# Reading a minibinder interface with an ArsR family regulator

The target, an ArsR family transcriptional regulator: MPTPVATPTRQETPAVSDQGSEAPCCVPAHGQESLLAGEAEALALRFKALADPNRLRILSIVSSSPEAETCVCDLSEPLNLGQPTVSHHLKIMVEAGLLHREKRGVWAYYSLVPGALGALAATLAPKV

The starting minibinder, 63 residues long: SWIAEGVRLAEDEPDPEYRYDYLMGLKNQPMSDAERRELAALMAEVAKTNPQLYREFLEVMAQ

Predicted structure:
Amino acid sequence: MPTPVATPTRQETPAVSDQGSEAPCCVPAHGQESLLAGEAEALALRFKALADPNRLRILSIVSSSPEAETCVCDLSEPLNLGQPTVSHHLKIMVEAGLLHREKRGVWAYYSLVPGALGALAATLAPKV
Amino acid sequence: SWIAEGVRLAEDEPDPEYRYDYLMGLKNQPMSDAERRELAALMAEVAKTNPQLYREFLEVMAQ
Repeated sequence: MPTPVATPTRQETPAVSDQGSEAPCCVPAHGQESLLAGEAEALALRFKALADPNRLRILSIVSSSPEAETCVCDLSEPLNLGQPTVSHHLKIMVEAGLLHREKRGVWAYYSLVPGALGALAATLAPKV
Repeated sequence: SWIAEGVRLAEDEPDPEYRYDYLMGLKNQPMSDAERRELAALMAEVAKTNPQLYREFLEVMAQ
């Protein structure tokens, strides 16, 4: 005599098991660790902002500041540029997300955006 | 000169915060009475959008 057949078909799945089928498994599904399109656009803007000798010098000065911030009034002499010209370079860097501008009285102070340089460095570092 | 460059930058700048920065960058430069009047006129344009910045400029220039 045939043994009783126990078919576990009793459990009608509400079409849930279809999830694991053709999901975009091959694309960067966990793309939280890779650059998103918006992150890539922001990084590109930052690289473009740094493609200028004076802005590289500004970055160096601000990064080396003991307080991690610099008044616009202290940048003209080292750069040998007028303050309006320095302020224009600083605007470009703020719009790129590299610097943060804070007005204190009549003077503007600039500091590095936290993590902005680290993100650029991570893009350039070899992945091991 | 830095005065002429600063004036040109300010005239082309749509953001009144940066126009203020450019114009304030000129305050320590030697300038003629005509140049000082031009600077004040450009600051009056900033006042149309940000009167607080204009008052700060006038206070600095009064020193």

The site on the target has two parts. One is a helix bearing Q83, P84, T85, S87, H88 and K91, with L81 and G82 in the loop before it. The other is a pair of strands and their connecting loop, which carry R101, K103, V106, W107 and Y110. The binder faces them mainly with its first two helices.

Every complex described here is modeled, and every binding outcome is a prediction drawn from those models rather than a measurement. Each mutant is compared with the baseline, the best design so far.

## The target helix and the R101 strand

Binder E13, in a loop, lies against target K91 and forms a salt bridge with it. What happens with E13M, which keeps a long side chain but drops the charge?

Result: Predicted affinity decreases sharply, and the mutant cannot be placed reliably on the target. Methionine could cover the hydrocarbon stem of a lysine but cannot pair with its charge, so the salt bridge is probably what matters.

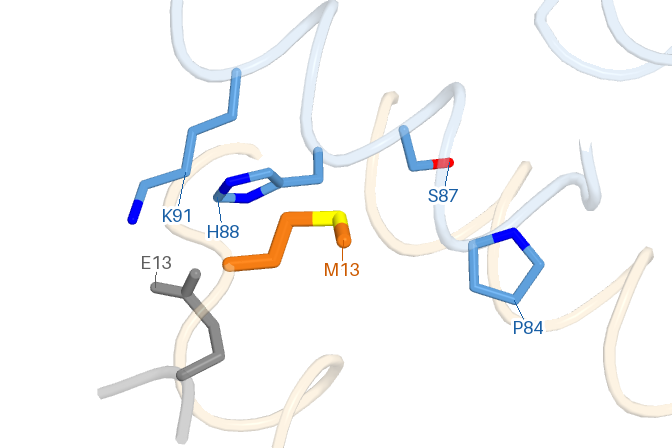
E13M laid onto the earlier design's pose, with the old side chain gray, the new one orange, and target P84, S87, H88 and K91 blue. Only one of the repeated predictions is pictured each time, with dashes for its possible hydrogen bonds; the text counts only contacts that most of the models share.

Binder E5, in helix 1, only grazes target T85. How does the larger, aromatic side chain of E5Y fare?

Result: The substitution is predicted to destabilize the complex, and no dependable binding arrangement emerges. So faint an original contact does not explain the loss.

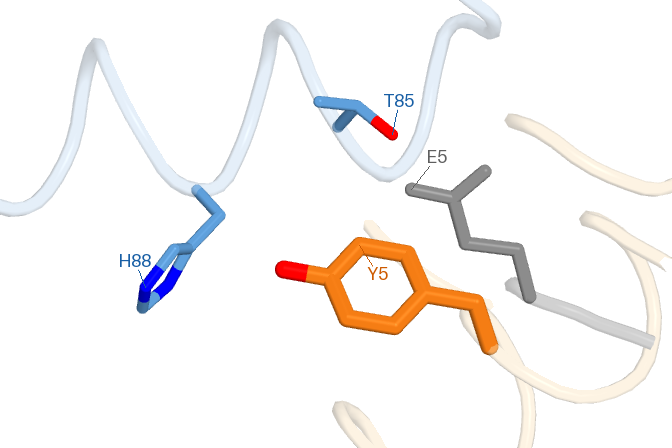
E5Y beside target T85 and H88.

Binder Y22, in helix 2, rests on target P84, S87 and H88 and hydrogen-bonds to H88. What does the branched, aliphatic replacement Y22I do?

Result: It is predicted to be severely damaging, and the binder's placement becomes uncertain. Isoleucine has neither the reach of the ring nor its hydroxyl, and either loss could be responsible.

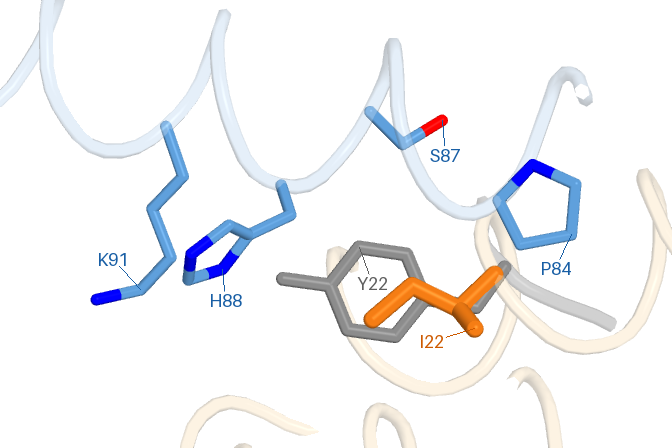
Y22I with target P84, S87, H88 and K91.

Binder P30 lies in a loop and has no lasting contact with the target. Does P30K, which frees the backbone and adds a positive charge, make a difference?

Result: Predicted affinity is essentially unchanged. Lysine finds no regular partner either, which probably explains why it is tolerated. The baseline keeps proline.

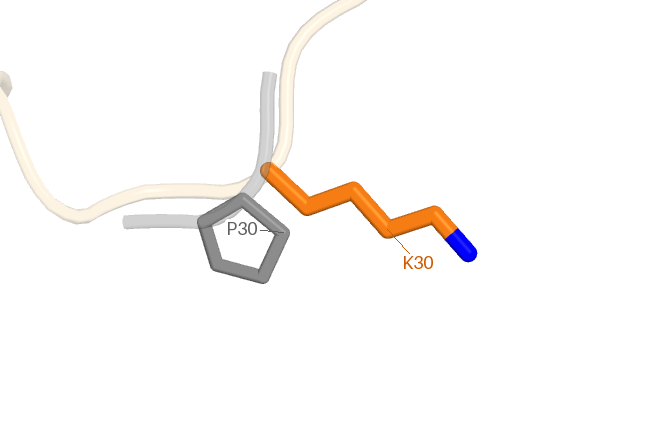
P30K, with no target residue near enough to draw.

Binder E17, in helix 2, forms a salt bridge with target R101. An aromatic ring can also interact with arginine, so how does E17Y compare?

Result: Predicted affinity decreases. The modeled complex is too uncertain to show what tyrosine touches, but the missing charge pair is a likely cause.

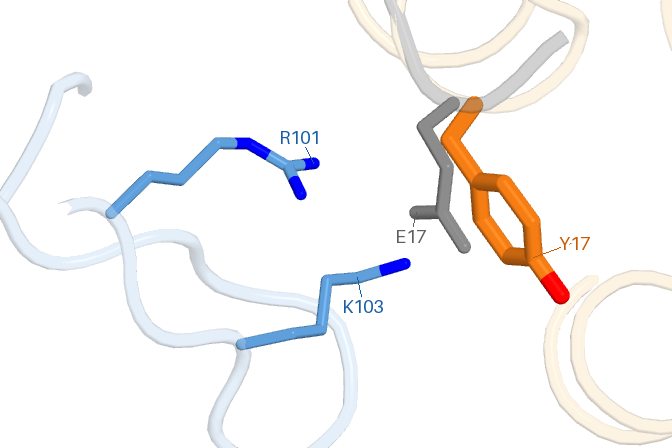
E17Y near target R101 and K103.

One helical turn along, binder D21 also pairs with target R101. What follows from D21W?

Result: The complex is predicted to be strongly destabilized, with no trustworthy position for the binder. Tryptophan removes the negative charge and adds considerable bulk, and this mutant cannot separate the two effects. The starting design is still the baseline.

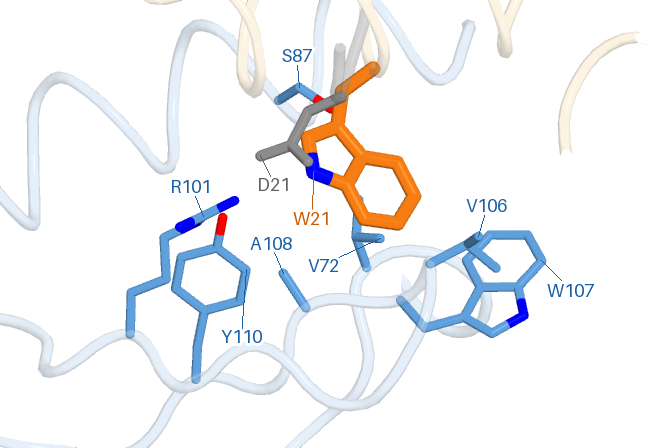
D21W among target residues including S87, R101, V106, W107 and Y110.

## Around target P84, H88 and K91

Binder L26, in helix 2, sits against target P84. What if L26F presents a flat ring to that proline?

Result: Predicted affinity increases, and L26F enters the baseline. F26 still lies on P84, while binder W2 shifts from target L81 to P84. Hydrogen bonds also appear from binder Y20 to the backbone of target V106 and from binder D21 to target Y110. Aromatic faces pair well with proline rings, so phenylalanine may seat the whole helix more favorably.

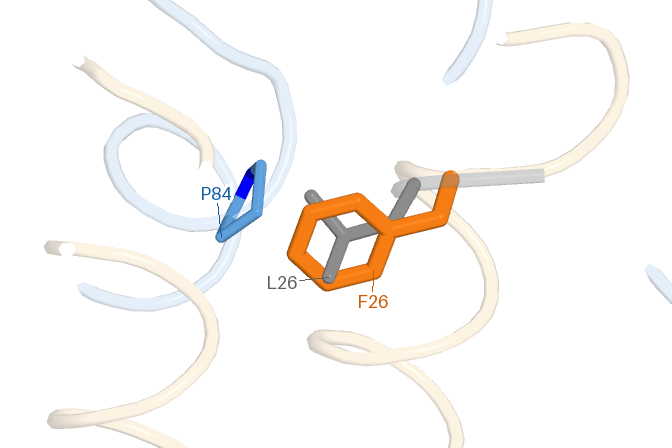
L26F next to target P84.

Binder Y18, in helix 2, leans on target K91 and R101. What is the effect of removing just its hydroxyl with Y18F?

Result: The substitution is predicted to be damaging. F18 keeps both neighbors and also reaches target V94, so the contacts do not account for the decline. A polar ring tip may simply suit these charged surroundings better.

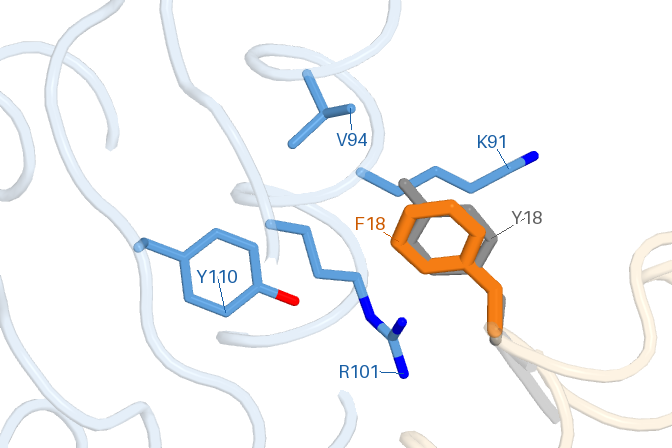
Y18F with target K91, V94, R101 and Y110.

Binder L9, in helix 1, fits against target P84 and H88. How does the longer, more flexible side chain of L9M do?

Result: Predicted affinity decreases. M9 retains those contacts and adds target T85. Elsewhere, binder N28 replaces M24 and K27 against target W107, binder Q29 meets target G82 and Q83, and binder Y20 loses its hydrogen bond to target V106. Leucine's compact, branched shape may fit this spot better, even though methionine touches more.

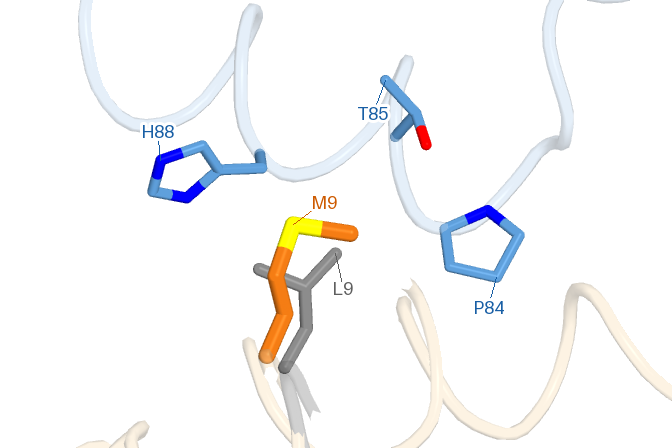
L9M beside target P84, T85 and H88.

With F26 in place, binder Y22 still touches target P84, S87 and H88 and hydrogen-bonds to the histidine. What does Y22I do in this setting?

Result: It is again predicted to destabilize the complex, though less severely. I22 touches only P84, and a new hydrogen bond from the backbone of binder D21 to target Q83 does not compensate. Isoleucine appears too short to engage S87 and H88.

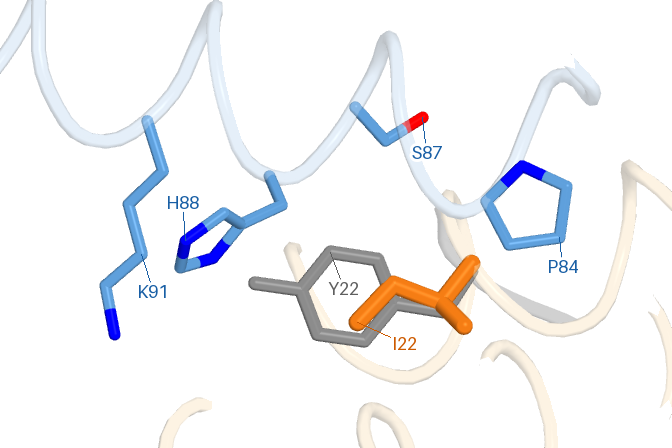
Y22I near target P84, S87, H88 and K91.

Return to binder L9, lying on target P84 and H88. What happens when L9A trims it to a methyl group?

Result: Predicted affinity decreases steeply. A9 makes no sustained contact with the target, and the rest of the interface shifts much as it does with L9M. Together, these mutants suggest that the position needs both hydrophobic bulk and a particular shape.

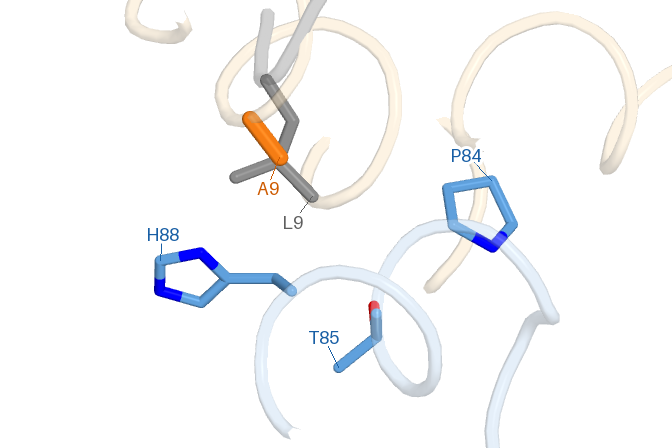
L9A with target P84, T85 and H88.

Binder Y22 spans target P84, S87 and H88, with its hydrogen bond to H88. How does Y22W, offering a larger ring system and its own hydrogen-bond donor, compare?

Result: The substitution is predicted to be highly damaging, and the model settles on no convincing complex. The indole may be too wide, or may hold its donor in a place that H88 cannot use.

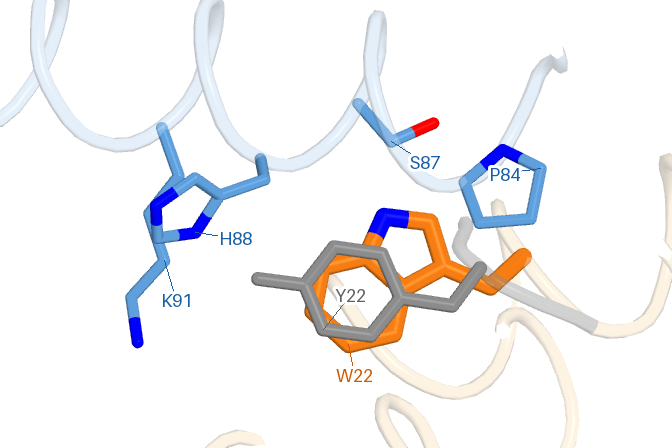
Y22W beside target P84, S87, H88 and K91.

Binder E5 still just brushes target T85. What comes of E5A, which installs a small, helix-favoring residue?

Result: Predicted affinity decreases, and A5 has no consistent target contact. Since both a large and a small neutral replacement fare worse, the glutamate's charge may help at a distance, perhaps by attracting this basic site.

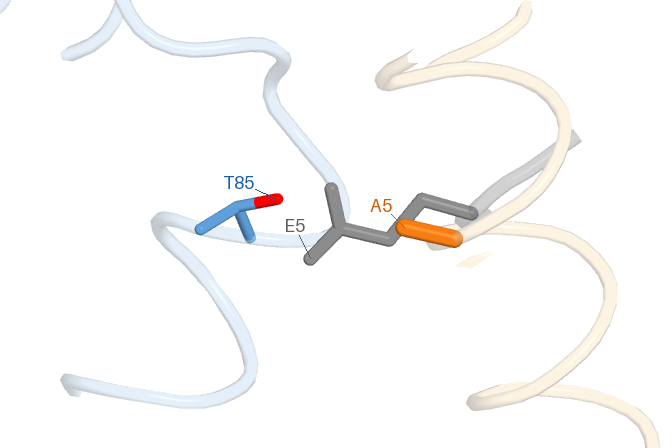
E5A near target T85.

Binder F26 rests on target P84. What does a return to an aliphatic side chain, F26I, bring?

Result: The mutant is predicted to form a less stable complex. I26 still touches P84, but binder W2 moves back to target L81, and the hydrogen bonds from binder Y20 and D21 to target V106 and Y110 disappear. Leucine and isoleucine both trail phenylalanine, which points to the ring as the useful feature.

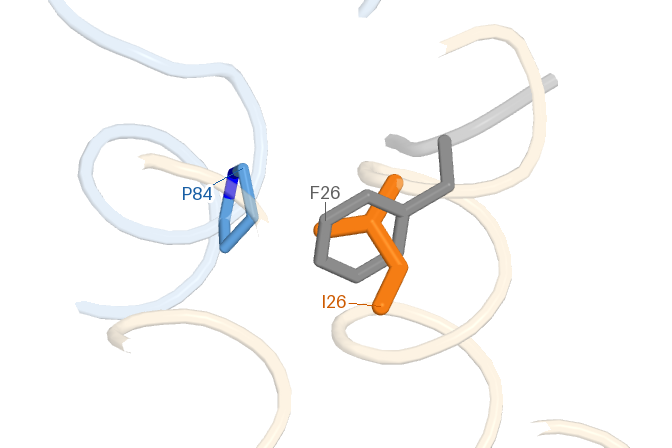
F26I next to target P84.

## The target's K103 to W107 turn and the neighboring helix

Binder E56, in helix 4, forms a salt bridge with target K103 and touches target V106. What happens when E56F exchanges the acid for a hydrophobic ring?

Result: The substitution is predicted to be advantageous, and it joins L26F in the baseline. F56 itself has no persistent contact with the target. Binder N28 now meets target W107, while binder Q29 touches target G82 and hydrogen-bonds to the backbone of Q83. The Y20 and D21 hydrogen bonds gained with L26F are lost, as is the contact of binder Y22 with target P84.

The benefit may be indirect, through the packing of the binder's own helices. The contacts alone do not explain it, since the same N28 and Q29 contacts appear in the unfavorable L9M mutant.

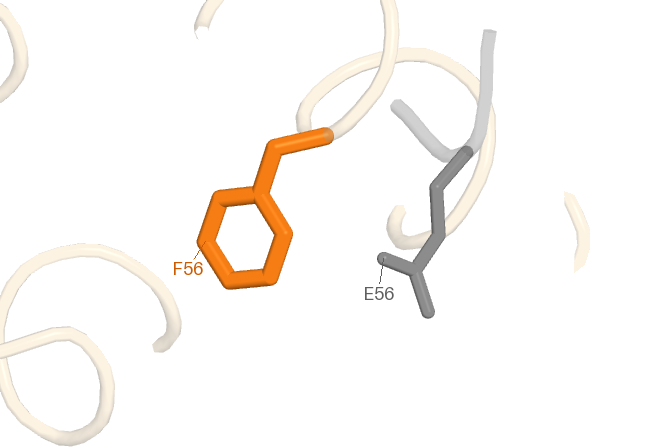
E56F, with the old binder laid onto the new pose and no target residue near enough to draw.

In this baseline, binder Y18 lies against target K91 alone. How does Y18F fare now?

Result: Predicted affinity decreases greatly. F18 touches target K91, V94 and R101, and the Y20, D21 and Y22 contacts lost with E56F return. However, binder F26, N28 and Q29 come away from target P84, W107 and G82, respectively. The hydroxyl is favored in both backgrounds, perhaps because it influences how helix 2 lies across the site.

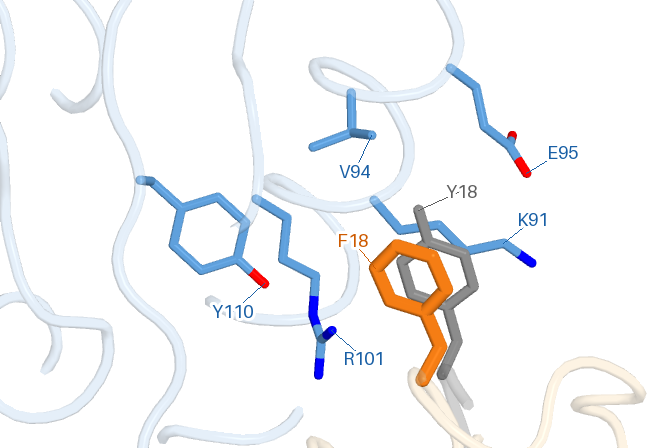
Y18F among target K91, V94, E95, R101 and Y110.

Binder Y22 now contacts target S87 and H88 and keeps its hydrogen bond to H88. What does the same small deletion do here, as Y22F?

Result: It is predicted to destabilize the complex severely. F22 remains against S87 and H88, but the hydrogen bond is gone. This is the clearest evidence that the hydroxyl matters, and it fits the losses with isoleucine and tryptophan, which also lack that group.

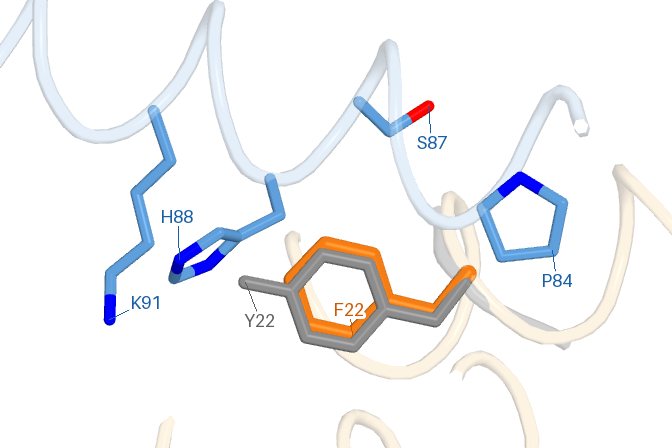
Y22F with target P84, S87, H88 and K91.

Binder N28, at the end of helix 2, lies against target W107. What does N28Q achieve or cost by moving the amide one methylene farther out?

Result: The substitution is predicted to stabilize the complex and is carried into the baseline. Q28 stays on W107 and adds hydrogen bonds to target Q83 and the backbone of V106, while binder Y22 regains target P84. The extra reach probably lets the amide link the two parts of the site.

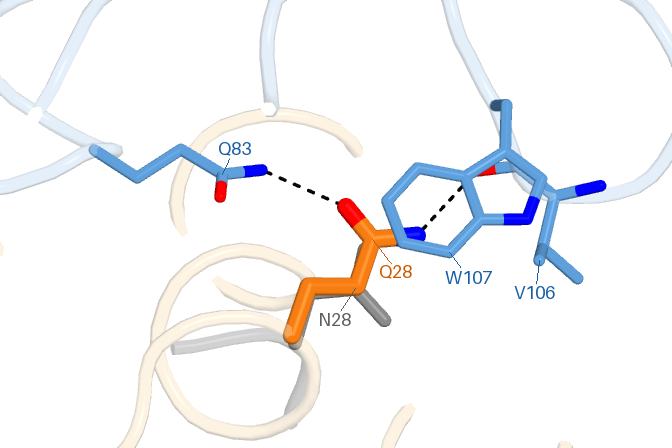
N28Q with target Q83, V106 and W107.

Binder Y20, in helix 2, lies along target K103. What happens when Y20S replaces it with a small polar side chain?

Result: The substitution is predicted to be tolerated, with about the same affinity. S20 only skims K103, and binder Y22 loses touch with target P84, which suggests that neither contact contributes much here. The baseline keeps Y20.

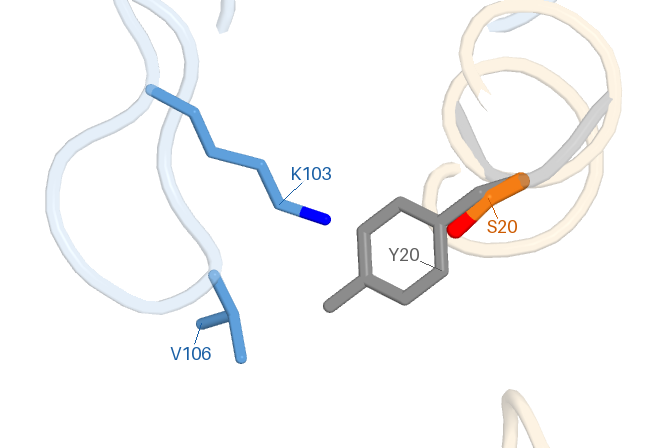
Y20S near target K103 and V106.

## The interface as a whole

The best design combines L26F, N28Q and E56F. Its predicted affinity is far higher than that of the starting design, and its interface is modeled with confidence.

Its sequence: SWIAEGVRLAEDEPDPEYRYDYLMGFKQQPMSDAERRELAALMAEVAKTNPQLYRFFLEVMAQ

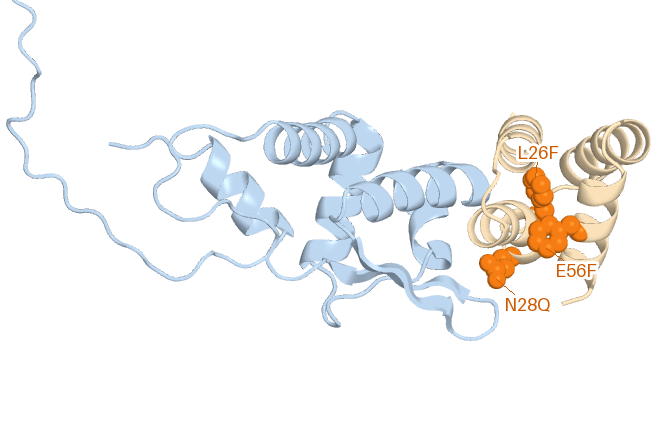
The final complex, with the target pale blue, the binder pale orange and the side chains changed by L26F, N28Q and E56F as orange spheres.

Against the target helix, the predictions favor closely fitted hydrophobic side chains on the binder: leucine at 9 on P84 and H88, and phenylalanine at 26 on P84, which binder W2 also touches. They favor tyrosine specifically at 22, where it hydrogen-bonds to target H88, and at 18, beside target K91. At 28 they favor glutamine, long enough to connect target Q83 with the V106 backbone while resting on W107.

The target's basic residues appear to differ in importance. The models prefer binder acids at 13 for K91 and at 17 and 21 for R101, along with glutamate at the peripheral position 5. Contact with target K103 seems dispensable, since binder position 20 accepts serine and position 56 does better with phenylalanine than with a salt-bridging glutamate.

The changes to avoid, by these predictions, are replacing the acids that face K91 and R101 with neutral, bulky residues, shrinking or reshaping L9, putting leucine or isoleucine at 26, and removing the hydroxyl from Y18 or Y22.